# Swapping residues on a nanobody against a Corynebacterium HMA domain

The starting design is a 122-residue nanobody (VHH) modelled against an HMA domain-containing protein from Corynebacterium, possibly just one domain of it.

Target: MQKTYTLHGTLNDFSRENLITQVSELPGMQGAELAQSEKASNEWTLEVTGELISDEWIEGTVESAGLVVNEDD

Starting nanobody: QVQLQESGGGSVQAGGSLTLSCAASGYTSGIRAMGWFRQAPGKENEGVAAIGSSSGSTTYADSVKGRFTISRDNAKDTVYLRMNSLKPEDTAIYYCASLARLRGIPDYSVYWGQGTQVTVSS

In silico complex, binder last:
Amino acid sequence: MQKTYTLHGTLNDFSRENLITQVSELPGMQGAELAQSEKASNEWTLEVTGELISDEWIEGTVESAGLVVNEDD
Amino acid sequence: QVQLQESGGGSVQAGGSLTLSCAASGYTSGIRAMGWFRQAPGKENEGVAAIGSSSGSTTYADSVKGRFTISRDNAKDTVYLRMNSLKPEDTAIYYCASLARLRGIPDYSVYWGQGTQVTVSS
């Protein structure tokens, strides 16, 4: 199962790697990838793969890194 | 410290039912979500079900959909896993986990219970 989130906020290189690790280590996760938007340096795409993907677990972890999940519109 | 205490595990015959409970306590300023995870002998830990604390939204692993139900008692910070139509493949140690924030700490962390054994005999 795979899910994509759009995030807003600023990360340095260390915090970027730390966020990927934290999400990948959440229970039920198999992997995470984080890409910075080419259009805006404070916009990110987080793609997660896992057997159990909970929006609230992801949102809480992302918020701890200082980012906000852009709930779609 | 956040403490999670599971109960309700045991042995049943295939096709039977069990309900697990997990009570959260300790120095928390908020619980964001709770869930159930399991580890069968010789296998990696896998997610079973999760529930959001405020929204109450639920998510299930495909292997348990239609058989297991997660629910939450908002008044007691307790989550339940009702397991019906149990199969031998459901045999595992079931762990409760919580995404929670300690008082005075801005970050969420994952906290785990000790686990409760569920054994399903054919």

Numbering runs sequentially along each chain, without an antibody scheme. All structures and outcomes are computed, so a change in binding means a change in the predicted interface, not a measurement.

The nanobody sits against a target helix and nearby loops. Its R32 forms salt bridges with target E56, E59 and E63, while its A33, F37, L99 and V110 surround target W57. Its framework reaches target P27 and L52, CDR2 meets target L52 and E56, and CDR3 extends to target G60 and S64.

Each variant is compared with the reference, meaning the best design so far.

## 1. T59D and L99F

Binder T59 in CDR2 rests on target L52, and binder L99 in CDR3 lies against target W57 and G60. The variant ranks better and becomes the reference.

D59 forms a salt bridge with target K3 and contacts target I53 and S54, despite the like charge of target D55 nearby. F99 keeps the leucine's partners. The new charge pair and the broader aromatic surface could each contribute.

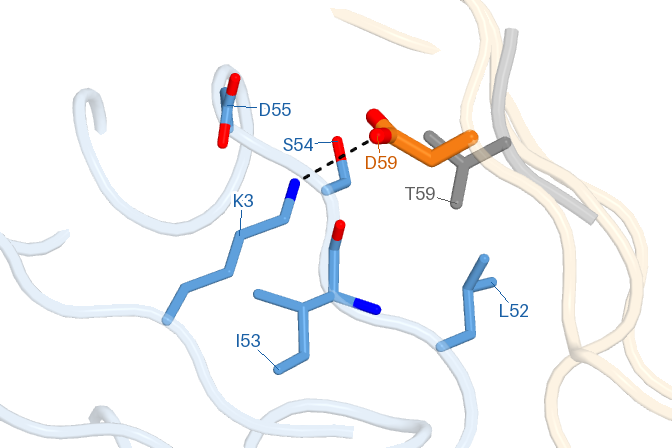
T59D beside target K3 and L52 to D55, with the old side chain gray, the new one orange and target residues blue. Dashes in these pictures mark polar contacts in a single prediction; some don't hold up in repeat predictions, and the text doesn't count them.

## 2. G30S, S57D and D59T

Binder G30 has no stable contact, S57 grazes target E56, and D59 pairs with target K3. The modelled interface deteriorates, so the reference stays.

S30 remains unengaged. T59 returns to target L52 without the salt bridge, and D57 puts a negative charge beside target E56. Binder R32 also loses its bridges to target E56 and E59. Lost attraction and added repulsion probably both matter.

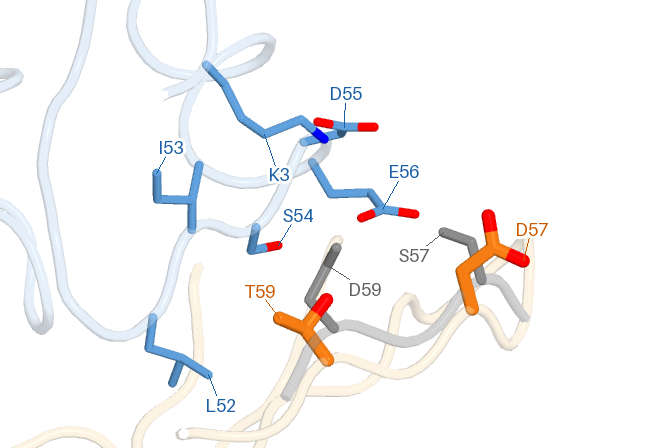
D59T and S57D near target K3 and L52 to E56.

## 3. A97V, D107T and Y108T

In the binder's CDR3, A97 skims target W57, D107 skims target S64, and Y108 lies on target G60. Predicted binding is far weaker, and the swaps are dropped.

The model finds no reliable pose. Glycine leaves a helix surface open for a ring to lie on, so losing the tyrosine is a plausible cause, though the other swaps may share the blame.

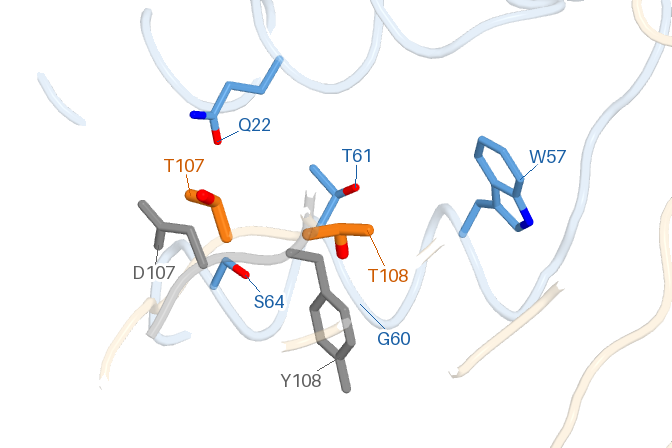
Y108T and D107T near target G60, T61 and S64, with the variant laid onto the earlier design's pose.

## 4. R32I and Y108W

Binder R32 in CDR1 pairs with target E56, E59 and E63, and Y108 covers target G60. This pair is predicted to destabilize the complex severely and is not kept.

No convincing placement emerges. Isoleucine cannot offset the glutamates' charge, and tryptophan may be too bulky for the tyrosine's spot.

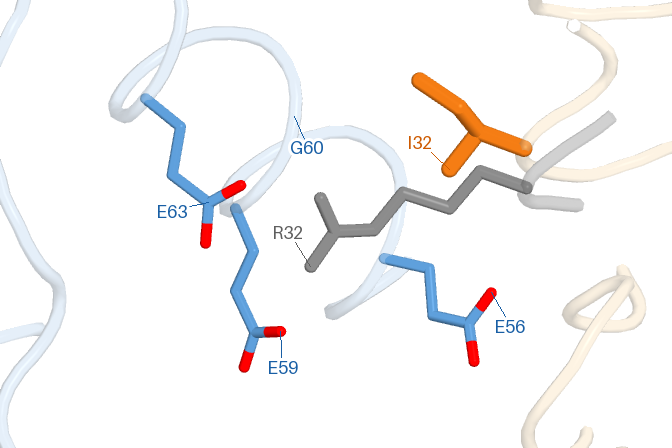
R32I with target E56, E59, G60 and E63.

## 5. R103E

Binder R103 in CDR3 makes no lasting contact with the target. The swap is predicted to be helpful and joins the reference.

E103 makes none either, so contacts do not explain the gain. An effect on the loop's shape is possible.

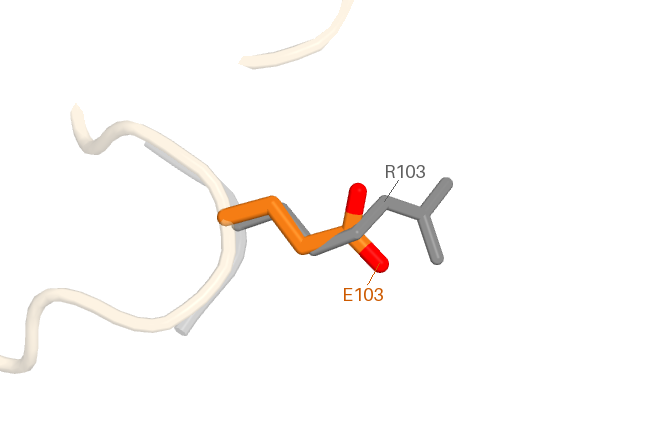
R103E, with no target residue close enough to draw.

## 6. G30S, S53R and I105G

Binder G30, S53 and I105, one in each CDR, have no consistent target partners. Together the swaps improve the modelled interface, and all carry forward.

The new residues also stay off the target, but binder P106 now rests against target S64. A flexible G105 may let its neighbour settle there, although no swap is tested alone.

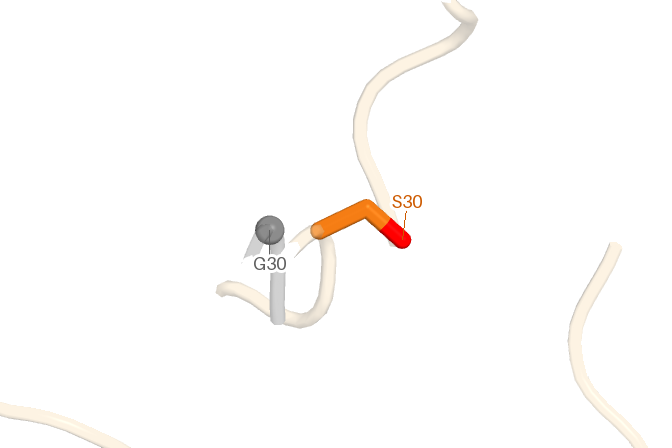
G30S, with no target residue within drawing range.

## 7. G35E and D59E

Binder G35 lies at the edge of target W57. Binder D59 pairs with target K3 and by now also hydrogen-bonds to the backbone of target D55. The variant ranks far worse and is set aside.

Binder E35 presses on target L52 and W57, while binder F37 loses target L52. The longer acid at binder position 59 keeps the K3 bridge but gives up the backbone bond. A charge in a hydrophobic patch is probably costly, and aspartate's shorter reach may fit better.

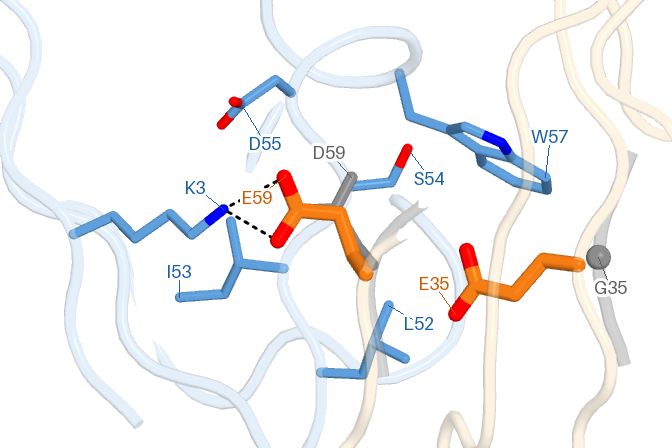
D59E and G35E among target K3, L52 to D55, and W57.

## 8. D107N and Y108P

Binder D107 brushes target S64, and Y108 sits on target G60. Predicted binding is much weaker, leaving the reference unchanged.

N107 hydrogen-bonds to target Q22, but P108 only grazes target Q22 and T61. Binder R32 loses its packing against the helix, and P106 leaves target S64. The new bond apparently cannot make up for those losses and the missing ring.

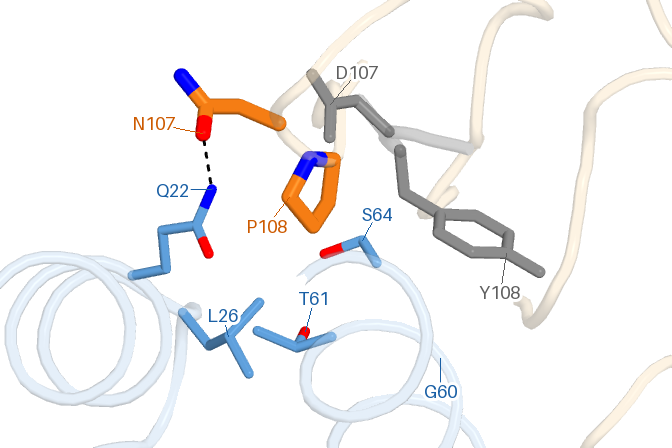
Y108P and D107N near target Q22, G60, T61 and S64.

## 9. A97G

Binder A97 makes only light contact with target W57. Removing its methyl group is predicted to be harmful, so alanine stays.

G97 still skims the tryptophan, but binder P106 loses target S64. Extra flexibility at the base of CDR3 may unsettle the loop farther along.

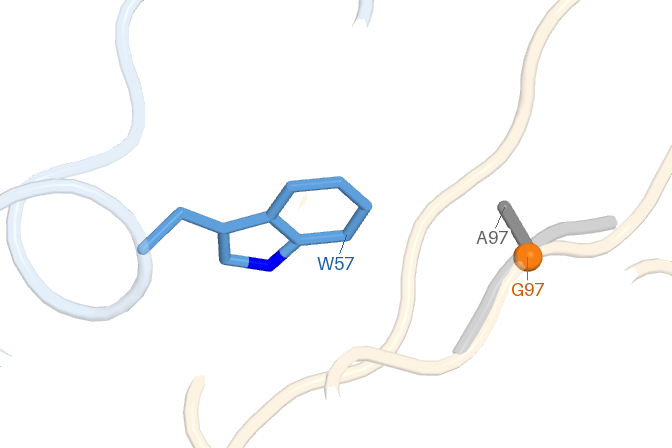
A97G next to target W57.

## 10. F99P and V110I

Binder F99 lies against target W57 and G60, and V110 against target P27 and W57. The modelled interface deteriorates sharply, and neither swap is retained.

No dependable pose remains. Proline removes an aromatic face and constrains the backbone, which seems the likelier problem, but isoleucine could also crowd the site.

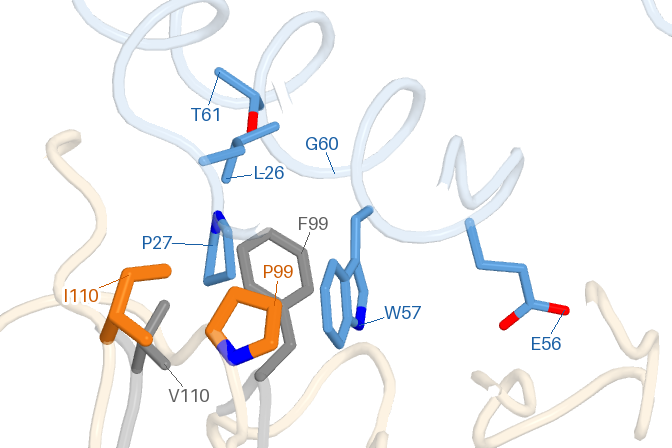
F99P and V110I around target P27, W57 and G60.

## 11. G35S and D107E

Binder G35 just reaches target W57, and D107 just reaches target S64. The pair is predicted to be harmless but brings no clear gain, so the reference stands.

S35 hydrogen-bonds to target W57 and rests against it, while E107 stays peripheral. Binder A33 loses target W57 and binder F37 loses target L52, suggesting a trade of contacts.

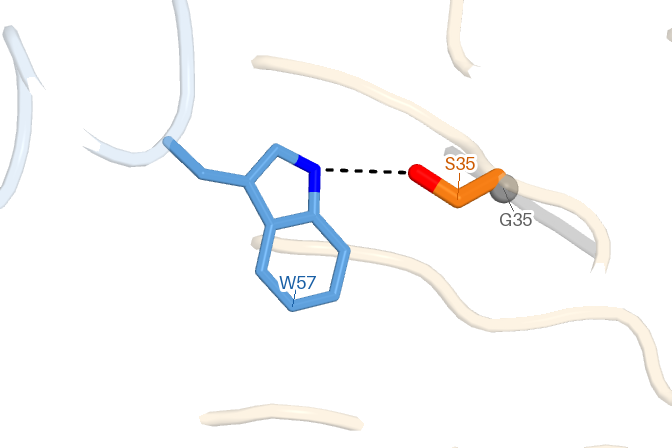
G35S beside target W57.

## 12. R32Y and D59T

Binder R32 engages the target's helix glutamates, while D59 engages target K3 and the backbone of target D55. The variant ranks far worse and is discarded.

The model cannot place it with confidence. D59T restores a residue that docks in the starting design, which points toward the lost arginine, or the combined loss of charge pairs.

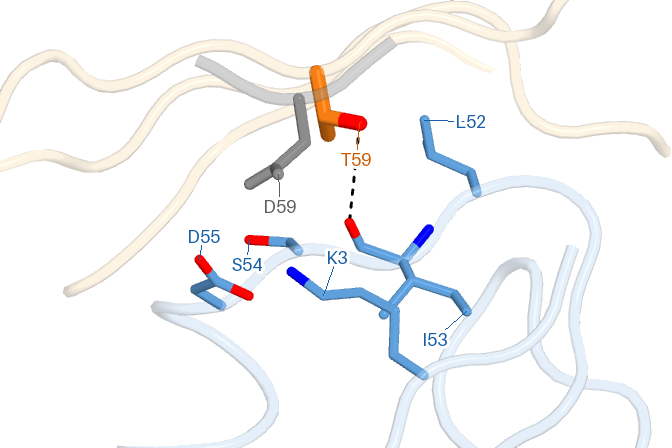
D59T near target K3 and L52 to D55.

## 13. G35F and S57R

Binder G35 and S57 lightly touch target W57 and E56, respectively. The swaps are predicted to destabilize the complex and are left behind.

Binder F35 contacts target S54 and W57, and binder R57 forms salt bridges with target E56 and E59. However, binder A33 and F37 both lose target W57, and F37 also loses target L52. The added ring probably displaces existing packing, which could mask any benefit from the arginine.

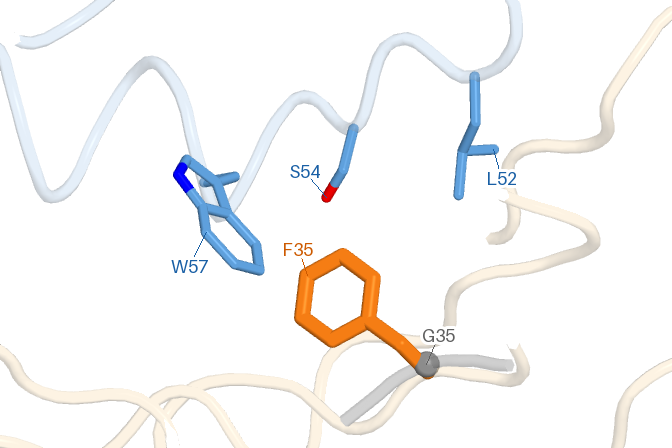
G35F with target L52, S54 and W57.

## 14. S55Y and S98R

Binder S55 in CDR2 hydrogen-bonds to target E56, and S98 in CDR3 grazes target W57. Predicted binding is far weaker, so both serines stay.

Neither replacement holds a target contact. Binder R32 comes off target G60, and D59 loses its backbone bond to target D55. The larger side chains may shift the whole fit.

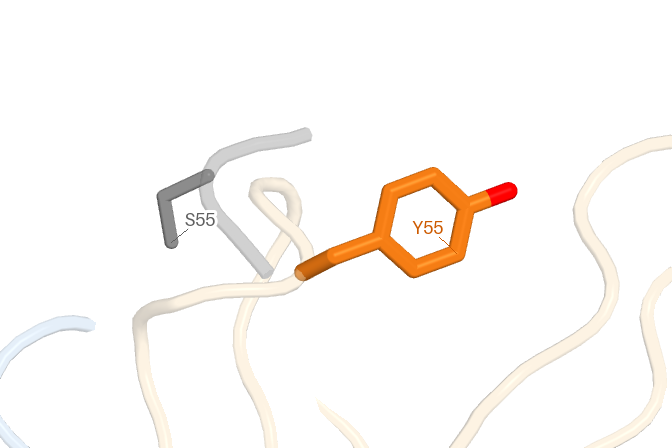
S55Y with the old binder laid onto the new pose and no target residue near enough to draw.

## 15. A33S and S109T

Binder A33 in CDR1 rests on target W57, while S109 in CDR3 has no regular partner. This variant is predicted to stabilize the complex and becomes the reference.

S33 keeps the packing and adds a hydrogen bond to target W57, while T109 stays off the target. A new bond with little added bulk is the likely explanation, though T109 could help indirectly.

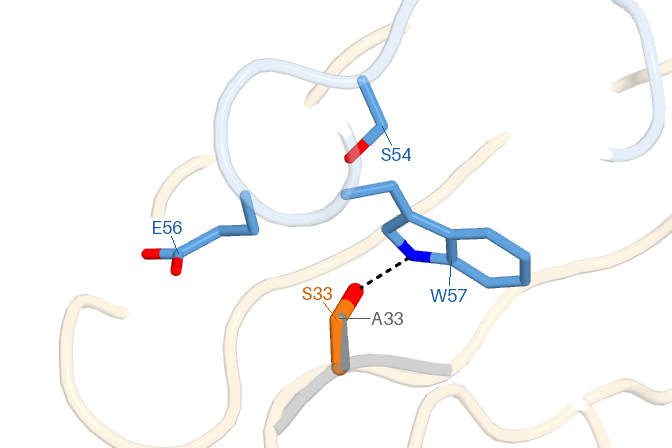
A33S near target S54, E56 and W57.

## 16. G35R

Binder G35 sits at the fringe of target W57. The swap is predicted to be very harmful, and glycine stays.

No trustworthy pose results. Together with the glutamate, phenylalanine and serine variants, this suggests room for only a small residue here.

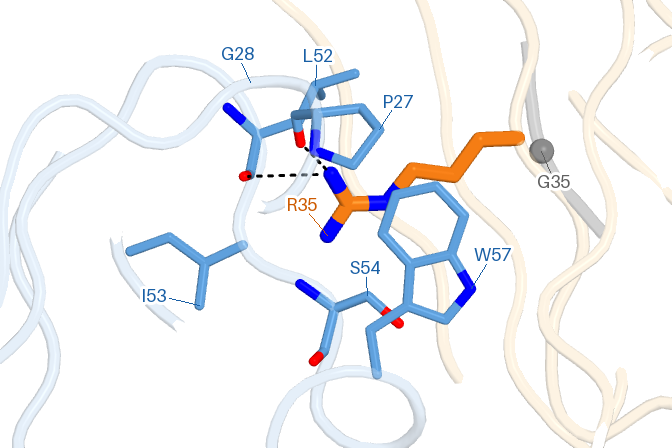
G35R amid target P27, G28, L52 to S54, and W57.

## 17. S55G and D107P

Binder S55 bonds to target E56, while D107 skims target Q22 and S64. The modelled interface deteriorates greatly, and the reference holds.

P107 sits more closely against target Q22 and S64, but G55 has no hydroxyl to offer. Binder R32 loses its bridges to target E56 and E59. The serine may help organize that polar network, though proline could also alter the pose.

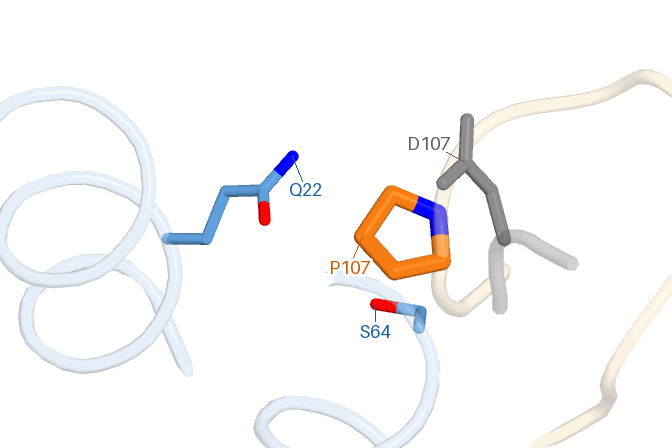
D107P beside target Q22 and S64.

## The final design

Variant 15 is the best overall and ranks far better than the start, with a confidently predicted interface. It carries G30S, A33S, S53R, T59D, L99F, R103E, I105G and S109T.

Final nanobody: QVQLQESGGGSVQAGGSLTLSCAASGYTSSIRSMGWFRQAPGKENEGVAAIGRSSGSTDYADSVKGRFTISRDNAKDTVYLRMNSLKPEDTAIYYCASFARLEGGPDYTVYWGQGTQVTVSS

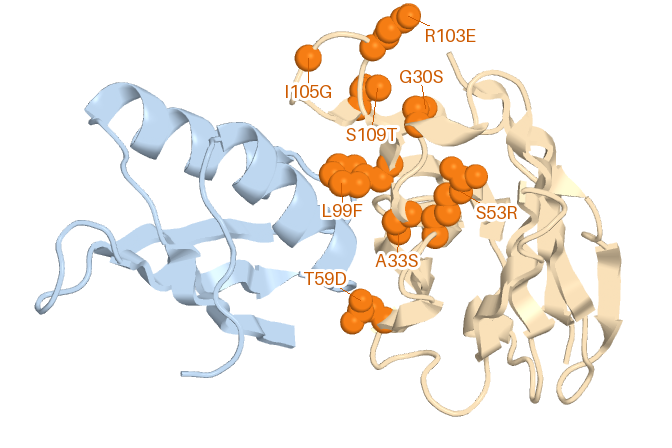
The final complex, with the target pale blue, the binder pale orange and side chains that differ from the start as orange spheres.

## What this target wants

The predictions favor a snug hydrophobic surface around target W57, P27 and L52, supplied by binder F37, F99, V110 and W112. They also favor a small hydrogen-bonding residue at binder position 33 and a tyrosine at 108 over target G60.

Around that patch, they favor matched polar partners: binder R32 for target E56, E59 and E63, binder S55 for target E56, and binder D59 for target K3. Most of this evidence comes from combined swaps, so individual contributions remain uncertain.

They disfavor bulk or charge at binder position 35, glycine at 97, and probably an acid beside target E56 or proline in place of the CDR3 rings at 99 and 108. In these models, new contacts tend not to pay when they displace established ones.